Q: The target is TusC, a subunit of the bacterial sulfurtransferase complex, and the binder is an antibody Fv. HC and LC are its heavy and light chains, each numbered sequentially.
Target sequence: MSETVAVLMRKAPYGSVYTAEGFRSMMGIGVFELDISVVFVDDGVYALAKGQNPAALDMKPLGEGFPMLPDFGVTKFYVHEGSLQERGLTQDDLVMNVEMVDDTGVAHVLRSCGVVLPF
Starting binder, HC then LC: VH: EVQLVQSGRGLVRPGGSLRLSCAASGFTFSDYGMSWVRQGPGMGLEWVSTITATDDITYYVDSVKGRFTISRDNSKDTLFLHMTSLRAEDTAVYYCAKSSSPNNSSDALDSWGQGTLVTVSS VL: DIVMTQSPSTLSASVGDRVTITCRASQSISKYLAWYQQKPGKAPKLLMYKASTLHTGVPSRFSGSGSGTEFTLTISSLQTDDFATYYCQKYNFRPQTFGPGTKVEIK

Computed backbone of the complex, before any changes:
């Protein structure tokens, strides 16, 4: 029986370590072939936004890493559509294809997983 | 070649039930969101329901909530619409359709089935 | 809910004419507008998405423009194969609402 894990991304990148730790957790969990769902809510949606400028903060561009995760077994990505709307973001502003879901969809994904790792 | 082959027509009384099916081929079915769109006689197109590729998250137009259930069987590459408590206004041609991008069911519909006529009459 | 409208509802034109169809949304949908063509008795076909990107196999006489709340579909030189009903659809977020359609008829 495989363990089902939700990685819940809540915090904006490039001002704390939460986004980078979330990414590292996805990589680690993906290597062990666990079933992962990655969910972006609130300021966490900025982790997927195009045009991040980490060089101005002397930081690595995290957004370029997320599109590579499917090759490592991390294939389920969800983004809260209300969080995008509140921040003026659309699908074209994101670095990869994701499933856009409402509040009920977010709750469904989180409820269906045995473990939720918040970042 | 993407193909969506739908079940044949249905005739049902008001209050009755019907299940439509849509058999998919030519693409990795489990990677794509799927939708139902209907068209009443002489009417325009109306989005009815969408199911996501994974975790079977479902969405419905308000007029069918609680009466219609969209589902999928990824092992048989088949999409379903289970309709209950049918009303005369549900009379329409029902199309199944595929989202154009993998893992994004909020997308344009790039492939369509041939349509299934559902007639609800007393 | 975002209301989609189309104008005109019916358009009569001759082969060779330049035809323009308008779709409006009650609130901004950015560029997430698709156009579909439907002939009588047939399923709709996707013509273009993201307002202006042609779907594979669609002739170059079809073009689209617009962003926000107003969008146009243009057929630069109408052909006999183009007499059909055209629907716009918003798809930025659910519901993925269609416009009421524009029928293009032979003059």
């Amino acid at each position: 029986m495989s363990e089902t894990v939700a990685v819940l991304m809540r915090k904006a990148p490039y001002g704390s370590v939460y986004t980078a730790e979330g990414f590292r957790s996805m990589m680690g969990i993906g290597v062990f072939e666990l079933d992962i769902s990655v969910v972006f809510v609130d300021d966490g949606v900025y982790a997927l936004a195009k045009g991040q400028n980490p060089a101005a903060l002397d930081m690595k561009p995290l957004g370029e890493g997320f599109p590579m995760l499917p090759d490592f077994g991390v294939t389920k990505f969800y983004v809260h559509e209300g969080s995008l709307q509140e921040r003026g973001l659309t699908q074209d502003d994101l670095v990869m294809n994701v499933e856009m879901v409402d509040d009920t969809g977010v709750a469904h994904v989180l409820r269906s997983c045995g473990v939720v790792l918040p970042f | 070649e993407v193909q969506l082959v739908q079940s044949g027509r249905g005739l049902v009384r008001p209050g009755g039930s019907l299940r439509l099916s849509c058999a998919a081929s030519g693409f990795t079915f489990s990677d794509y969101g799927m939708s139902w769109v209907r068209q009443g006689p002489g009417m325009g197109l109306e989005w009815v329901s969408t199911i996501t590729a994974t975790d079977d998250i479902t969405y419905y137009v308000d007029s069918v909530k609680g009466r219609f259930t969209i589902s999928r069987d990824n092992s048989k590459d088949t999409l379903f619409l289970h309709m209950t408590s049918l009303r005369a206004e549900d009379t329409a041609v029902y199309y199944c359709a595929k989202s154009s991008s993998p893992n994004n069911s909020s997308d344009a519909l790039d492939s369509w089935g041939q349509g299934t006529l559902v007639t609800v009459s007393s | 809910d975002i209301v989609m409208t189309q104008s005109p509802s019916t358009l009569s034109a001759s082969v060779g004419d330049r035809v323009t169809i308008t779709c409006r949304a009650s609130q901004s949908i950015s560029k997430y507008l698709a156009w579909y063509q439907q002939k009588p008795g047939k399923a709709p076909k996707l013509l273009m998405y993201k307002a202006s990107t042609l779907h594979t196999g669609v002739p170059s006489r079809f073009s689209g423009s617009g962003s926000g709340t107003e969008f146009t579909l243009t057929i630069s030189s109408l052909q006999t194969d183009d007499f059909a009903t055209y629907y716009c659809q918003k798809y930025n977020f659910r519901p993925q609402t269609f416009g009421p359609g524009t029928k293009v008829e032979i003059k």
Every structure and every outcome discussed here is computed; none of these binders has been made or tested in a laboratory. The starting design is the first running best. Take a double mutation, HC Y59I with LC R94L. HC Y59, in CDR-H2, packs on the target's D102 and hydrogen-bonds to its backbone. LC R94, in CDR-L3, forms a salt bridge with the target's E99 and a hydrogen bond to the backbone of M100. In which direction is binding predicted to change?

A: Downward, and by a large margin, so the running best stays as it is. Neither new side chain can be placed with confidence in the model. A likely reason is lost polarity: isoleucine and leucine can't replace the tyrosine's hydroxyl or the arginine's positive charge beside acidic target residues.

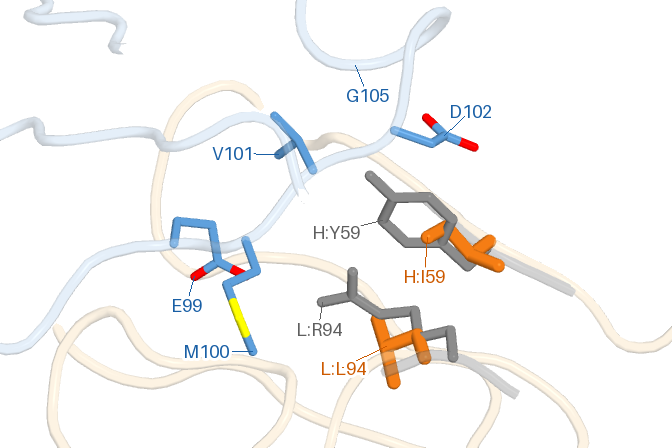
HC Y59I and LC R94L laid onto the earlier design's pose, near target residues E99, M100, V101, D102 and G105, with old side chains gray, new ones orange and the target's residues blue. Each close-up shows one of several predicted models, with close polar atoms joined by dashes; the text goes by what most predictions agree on, which may be fewer bonds.

Q: Next is a single mutation, HC S101D, in CDR-H3. The serine only grazes the target's N97. Does the aspartate strengthen or weaken the predicted complex?

A: It does neither; the prediction is about level, and the running best is unchanged. D101 still makes only slight contact with the target's N97. Elsewhere, HC Y59 gains a hydrogen bond to the target's D102, and LC N92 now packs on M100. The simplest inference is that a side chain with so little contact has little to lose or gain.

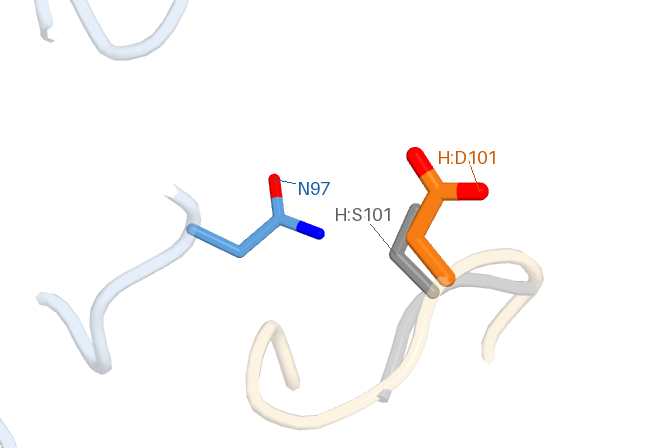
HC S101D beside target residue N97.

Q: Now HC D55H comes together with LC Y32F. HC D55, in CDR-H2, hydrogen-bonds to the target's Y78, while its backbone bonds to H108. LC Y32, in CDR-L1, packs on the target's T90, Q91 and D92, and hydrogen-bonds to T90 and to the backbone of Q91 and D92. Suppose both mutations were present. Would this be a poorer predicted binder?

A: No, a better one, and this variant becomes the running best with both mutations carried forward. H55 hydrogen-bonds to the target's S37, packs on Y78 and V109, and keeps the backbone bond to H108. F32 gives up the tyrosine's hydrogen bonds but still packs on the same three target residues. HC Y59 also gains a hydrogen bond to the target's D102. Histidine's ring can pack as well as hydrogen-bond, which may help, but the two mutations aren't separated here.

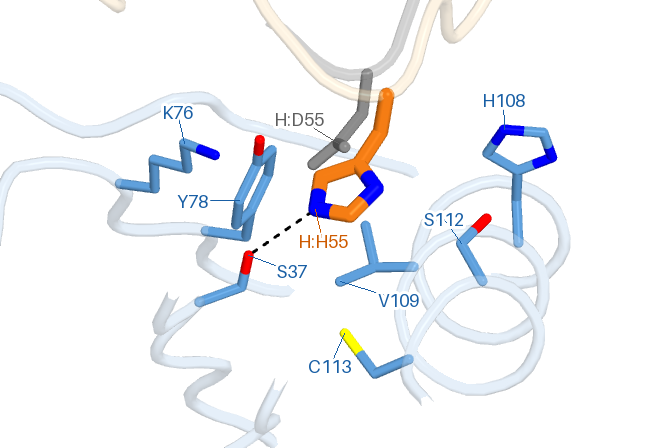
HC D55H among target residues S37, K76, Y78, H108, V109, S112 and C113.

Q: LC K50Y, in CDR-L2, is tried alone. In the starting model, K50 forms a salt bridge with the target's D92, but in the running best it has no lasting contact with the target. Is the tyrosine variant a predicted improvement or a regression?

A: An improvement, and K50Y joins the running best. Y50 both packs on the target's D92 and hydrogen-bonds to it, although LC K31 loses its own salt bridge with that residue. Since this mutation stands alone, the predicted gain belongs to it. Tyrosine probably suits the spot because it offers a broad ring and a polar hydroxyl together.

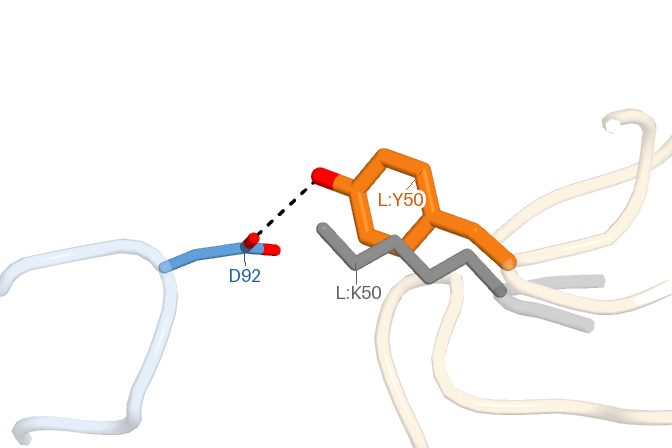
LC K50Y beside target residue D92.

Q: Two neighbours in CDR-L3 change next: LC F93M and LC R94F. F93 packs on the target's E81, Q85, T90 and M100. R94 holds its salt bridge with E99 and its hydrogen bond to the backbone of M100. Is complex formation predicted to be favoured or disfavoured?

A: Strongly disfavoured, so the running best stands. M93 still packs on the target's E81, Q85 and M100 but loses T90, while F94 makes only fleeting contact with E81 and M100. HC Y59 trades its bond to the target's D102 side chain for one to the backbone of M100, and LC N92 packs on Q91. The missing positive charge opposite E99 is a plausible cause, though the pair can't be untangled.

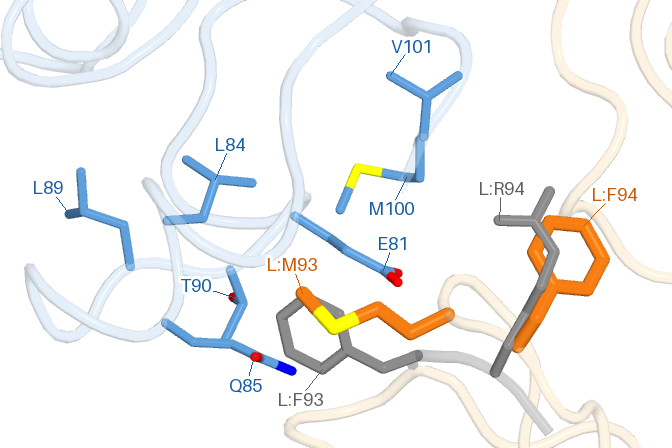
LC F93M and LC R94F among target residues E81, L84, Q85, L89, T90, M100 and V101.

Q: What about HC S105G with LC N92H? HC S105, in CDR-H3, hydrogen-bonds to the target's E99 through both its side chain and its backbone. LC N92, in CDR-L3, lightly brushes M100. Which way does predicted binding move?

A: Downward, by a plain margin, and the running best is kept. G105 retains only the backbone bond to the target's E99. H92 actually gains contacts, packing on the target's T90, Q91 and M100 and hydrogen-bonding to the backbone of Q91, but LC F93 no longer packs on M100. Losing the serine's hydroxyl may cost more than the histidine brings, though that remains an inference from a paired change.

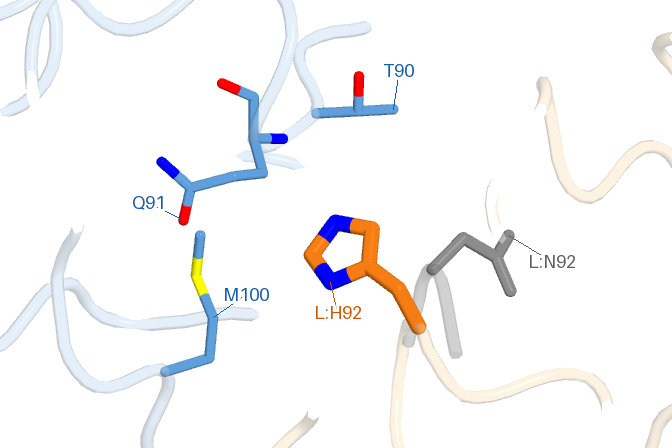
LC N92H near target residues T90, Q91 and M100.

Q: LC S30N, in CDR-L1, is a single mutation. S30 hydrogen-bonds to the target's D92. Does asparagine strengthen or weaken the predicted complex?

A: Neither; the variant is predicted to perform about as well as the running best, which stays in place. N30 only skims the target's T90 and D92, and the serine's hydrogen bond is gone. That bond probably contributes little, perhaps because other binder residues also contact D92.

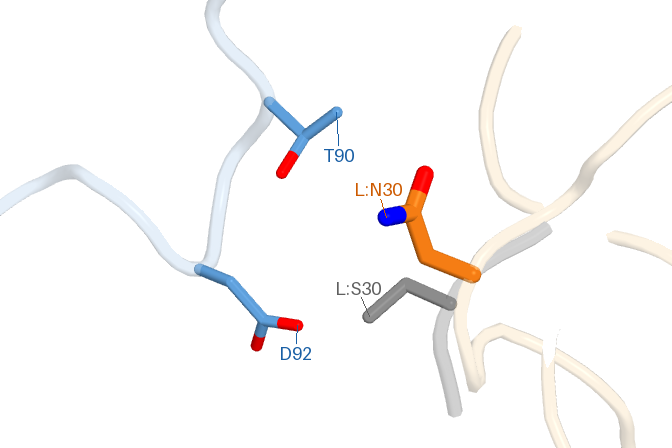
LC S30N near target residues T90 and D92.

Q: Three mutations now arrive together: HC Y59W, HC S101K and LC N92K. HC Y59 packs on the target's D102 and hydrogen-bonds to both its side chain and backbone. HC S101 and LC N92 have only marginal contact, with the target's N97 and M100 respectively. Would this be a poorer predicted binder?

A: Yes, much poorer, so none of the three is carried forward. The model gives no trustworthy placement for any of the new side chains. Tryptophan is bulkier than tyrosine and lacks its hydroxyl, which may matter at HC 59, but the lysines could share the blame.

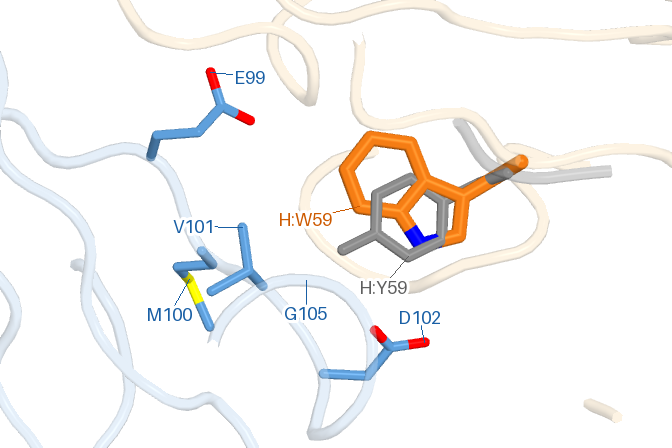
HC Y59W near target residues E99, M100, V101, D102 and G105.

Q: HC T52D and HC Y59F both fall in CDR-H2. T52 packs on the target's E99, and Y59 makes the D102 contacts just described. Is this variant a predicted improvement or a regression?

A: A regression, plain rather than extreme, and the running best remains. D52 still packs on the target's E99 but sets one negative charge close to another. F59 leaves D102 and packs on V101 instead. HC I57 also shifts, gaining the target's V109 while losing G105 and H108. Charge repulsion at E99 is a reasonable suspect, but the loss of tyrosine's hydroxyl can't be ruled out.

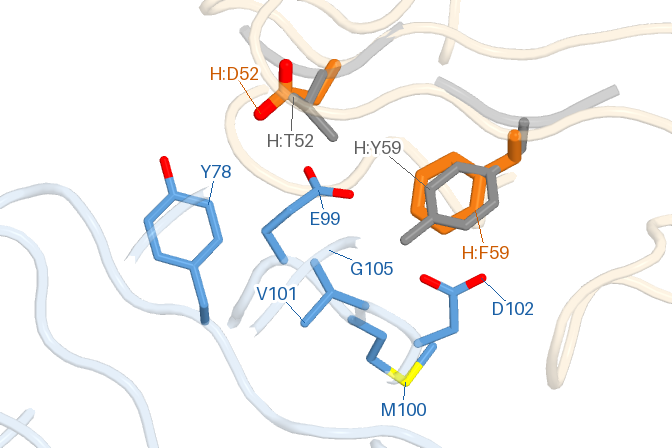
HC T52D and HC Y59F among target residues Y78, E99, M100, V101, D102 and G105.

Q: On the light chain, consider F32E with F93L. LC F32 packs on the target's Q91 and D92; LC F93 packs on E81, Q85, T90 and M100. Is complex formation predicted to be favoured or disfavoured?

A: Disfavoured, by a large margin, and the running best holds. Neither E32 nor L93 settles into a reliable modelled position. Glutamate replaces an aromatic ring with a negative charge near the target's acidic D92, a likely handicap, though the leucine may contribute too.

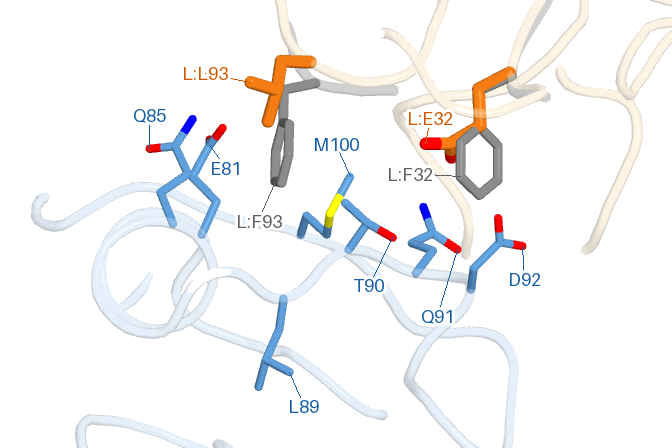
LC F32E and LC F93L laid onto the earlier design's pose, near target residues E81, Q85, L89, T90, Q91, D92 and M100.

Q: Another triple: HC D56F, HC N103G and LC N92S. HC D56, in CDR-H2, scarcely meets the target's H108. HC N103, in CDR-H3, lightly touches T75, V98 and E99. LC N92 brushes M100. What direction does predicted binding take?

A: Upward, so all three mutations enter the running best. F56 makes no lasting contact with the target. G103 forms a backbone-to-backbone hydrogen bond with the target's E99, and S92 hydrogen-bonds to Q91. Glycine, having no side chain, may let the loop's backbone approach more easily, but the gain belongs to the trio as far as anyone can tell.

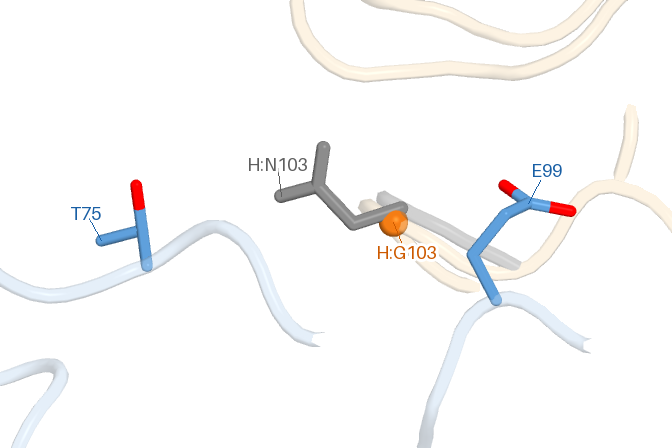
HC N103G near target residues T75 and E99.

Q: CDR-H3 takes three mutations at once: HC G103A, S105T and S106R. G103 has its backbone bond to the target's E99, S105 bonds to E99 through side chain and backbone, and S106 only grazes E99 and M100. Do they strengthen or weaken the predicted complex?

A: They weaken it greatly, and the running best is retained. No confident position emerges for any of the three new residues. Arginine is far larger than serine, so crowding is possible, but the contacts don't show which change does the damage.

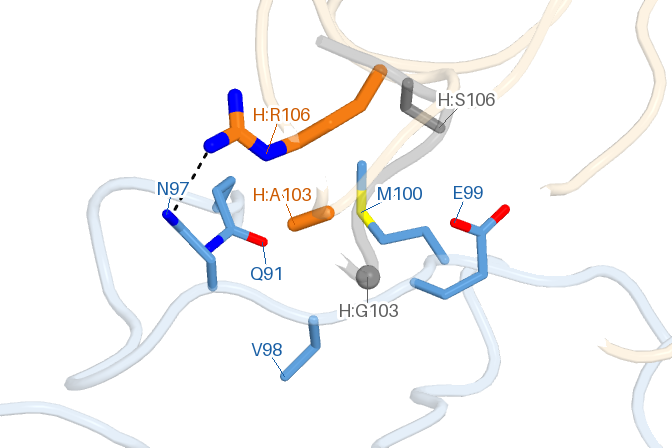
HC G103A and HC S106R among target residues Q91, N97, V98, E99 and M100.

Q: Suppose HC S101T, G103M and S105N were present instead. S101 has slight contact with the target's N97, while G103 and S105 make the same E99 bonds as before. Would this be a poorer predicted binder?

A: Yes, a far poorer one, so the running best doesn't change. Yet many contacts survive. T101 packs on the target's N97, M103 keeps the backbone bond to E99, and N105 packs on E99 and hydrogen-bonds to it, though without the serine's backbone bond. LC R94 switches its salt bridge from the target's E99 to E81. These contacts alone don't explain so large a predicted drop.

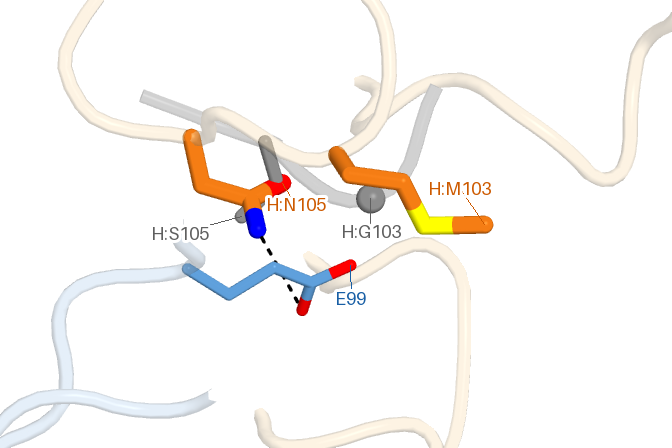
HC G103M and HC S105N near target residue E99.

Q: Next come HC I57F and HC S105K. I57, in CDR-H2, packs on the target's Y78, G105 and H108; S105 has its two kinds of bond to E99. Is the variant a predicted improvement or a regression?

A: A regression, and a large one; the running best stays. Neither new side chain has a dependable modelled placement. Phenylalanine is larger than isoleucine and may not fit the same space. Lysine's positive charge, although opposite to that of the target's E99, doesn't rescue the pair.

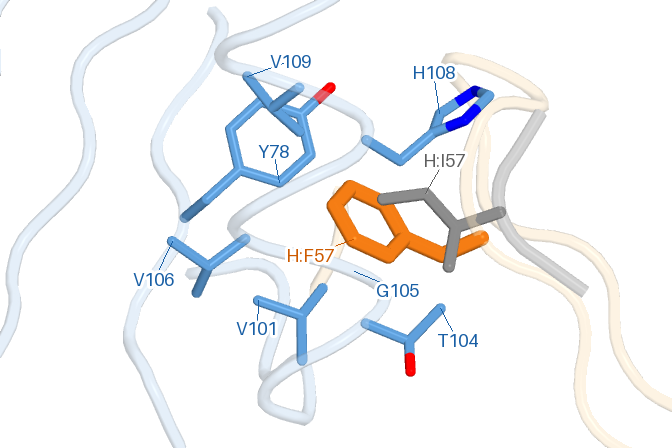
HC I57F laid onto the earlier design's pose, near target residues Y78, V101, T104, G105, V106, H108 and V109.

Q: HC S105D is paired with LC F32I. S105 still bonds to the target's E99, and LC F32 packs on T90, Q91 and D92. Is complex formation predicted to be favoured or disfavoured?

A: Heavily disfavoured, leaving the running best as it was. The model can't position either replacement reliably. Aspartate would bring a negative charge towards the target's E99, which may hurt, but charge can't be the whole story at HC 105, since lysine also appears in a losing pair.

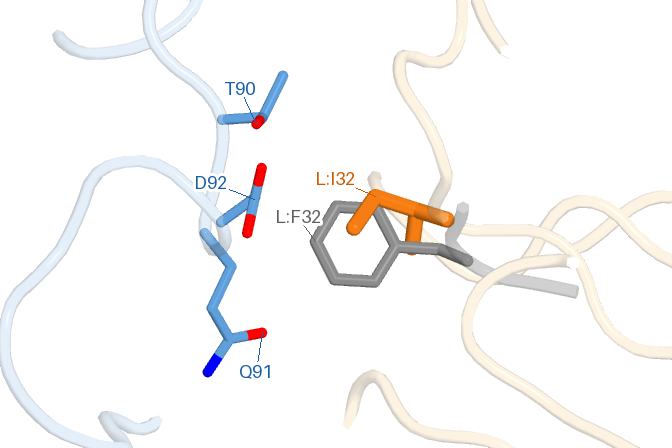
LC F32I near target residues T90, Q91 and D92.

Q: Finally, HC S101Q with LC F93L. HC S101 barely reaches the target's N97. LC F93 packs on E81, L84, Q85, T90 and M100. Which way is binding predicted to go?

A: Downward, plainly though not drastically, so neither mutation is kept. Q101 gains packing and a hydrogen bond at the target's N97, but L93 packs only on E81, and HC Y59 loses its bond to the backbone of D102. Leucine is smaller than phenylalanine and has no aromatic ring, which probably explains the reduced packing.

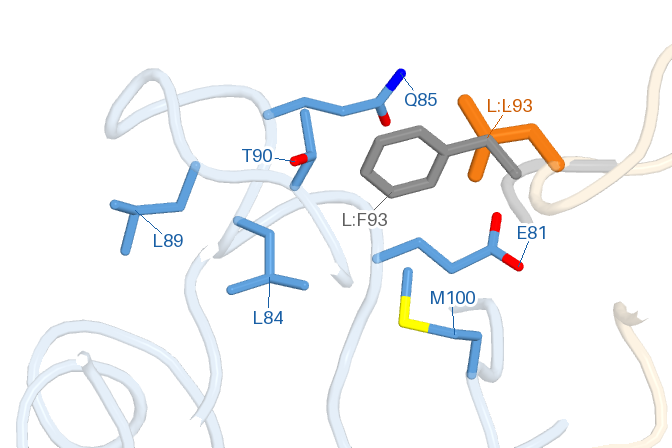
LC F93L among target residues E81, L84, Q85, L89, T90 and M100.

Q: Which design ends as the overall best?

A: The one carrying HC D55H, D56F and N103G with LC Y32F, K50Y and N92S. It is predicted to bind far better than the starting design, though confidence in its modelled interface is only moderate.
Final binder, HC then LC: VH: EVQLVQSGRGLVRPGGSLRLSCAASGFTFSDYGMSWVRQGPGMGLEWVSTITATHFITYYVDSVKGRFTISRDNSKDTLFLHMTSLRAEDTAVYYCAKSSSPGNSSDALDSWGQGTLVTVSS VL: DIVMTQSPSTLSASVGDRVTITCRASQSISKFLAWYQQKPGKAPKLLMYYASTLHTGVPSRFSGSGSGTEFTLTISSLQTDDFATYYCQKYSFRPQTFGPGTKVEIK

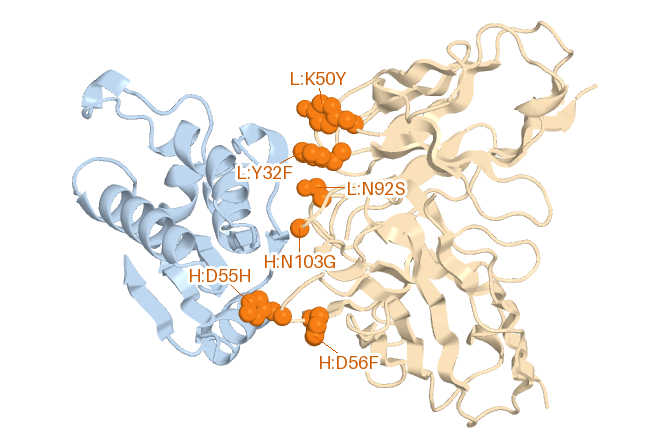
The whole final complex, with the target pale blue, the binder pale orange, and the side chains that differ from the start as orange spheres.

Q: So what does this target want from a binder?

A: The predictions favor matching its acidic patches with polar or positive partners. At the target's E99, they favor LC R94 for its charge, HC S105 for its small hydroxyl, and HC G103 for backbone bonding. Every replacement tried at LC 94 or HC 105 falls in a losing combination, as do alanine and methionine at HC 103.

At the target's D92, LC Y50 has the clearest support, because it was tested alone. LC 32 favors phenylalanine; glutamate and isoleucine there both sit in losing pairs. At D102, tyrosine at HC 59 is favored, with its ring and hydroxyl, over isoleucine, tryptophan or phenylalanine.

For packing, the predictions favor aromatic LC F93 over methionine or leucine, and HC I57 over phenylalanine. HC H55 does two jobs, packing on the target's Y78 and V109 and hydrogen-bonding to S37 and S112. LC S92 adds a small polar contact to Q91.

What to avoid is new acid near the target's E99 or D92: HC T52D, HC S105D and LC F32E all appear in losing pairs. Extra contacts at the edge, as at HC 101, shouldn't be bought by disturbing the core. Most of these lessons come from combined mutations, so they are leanings, not proofs.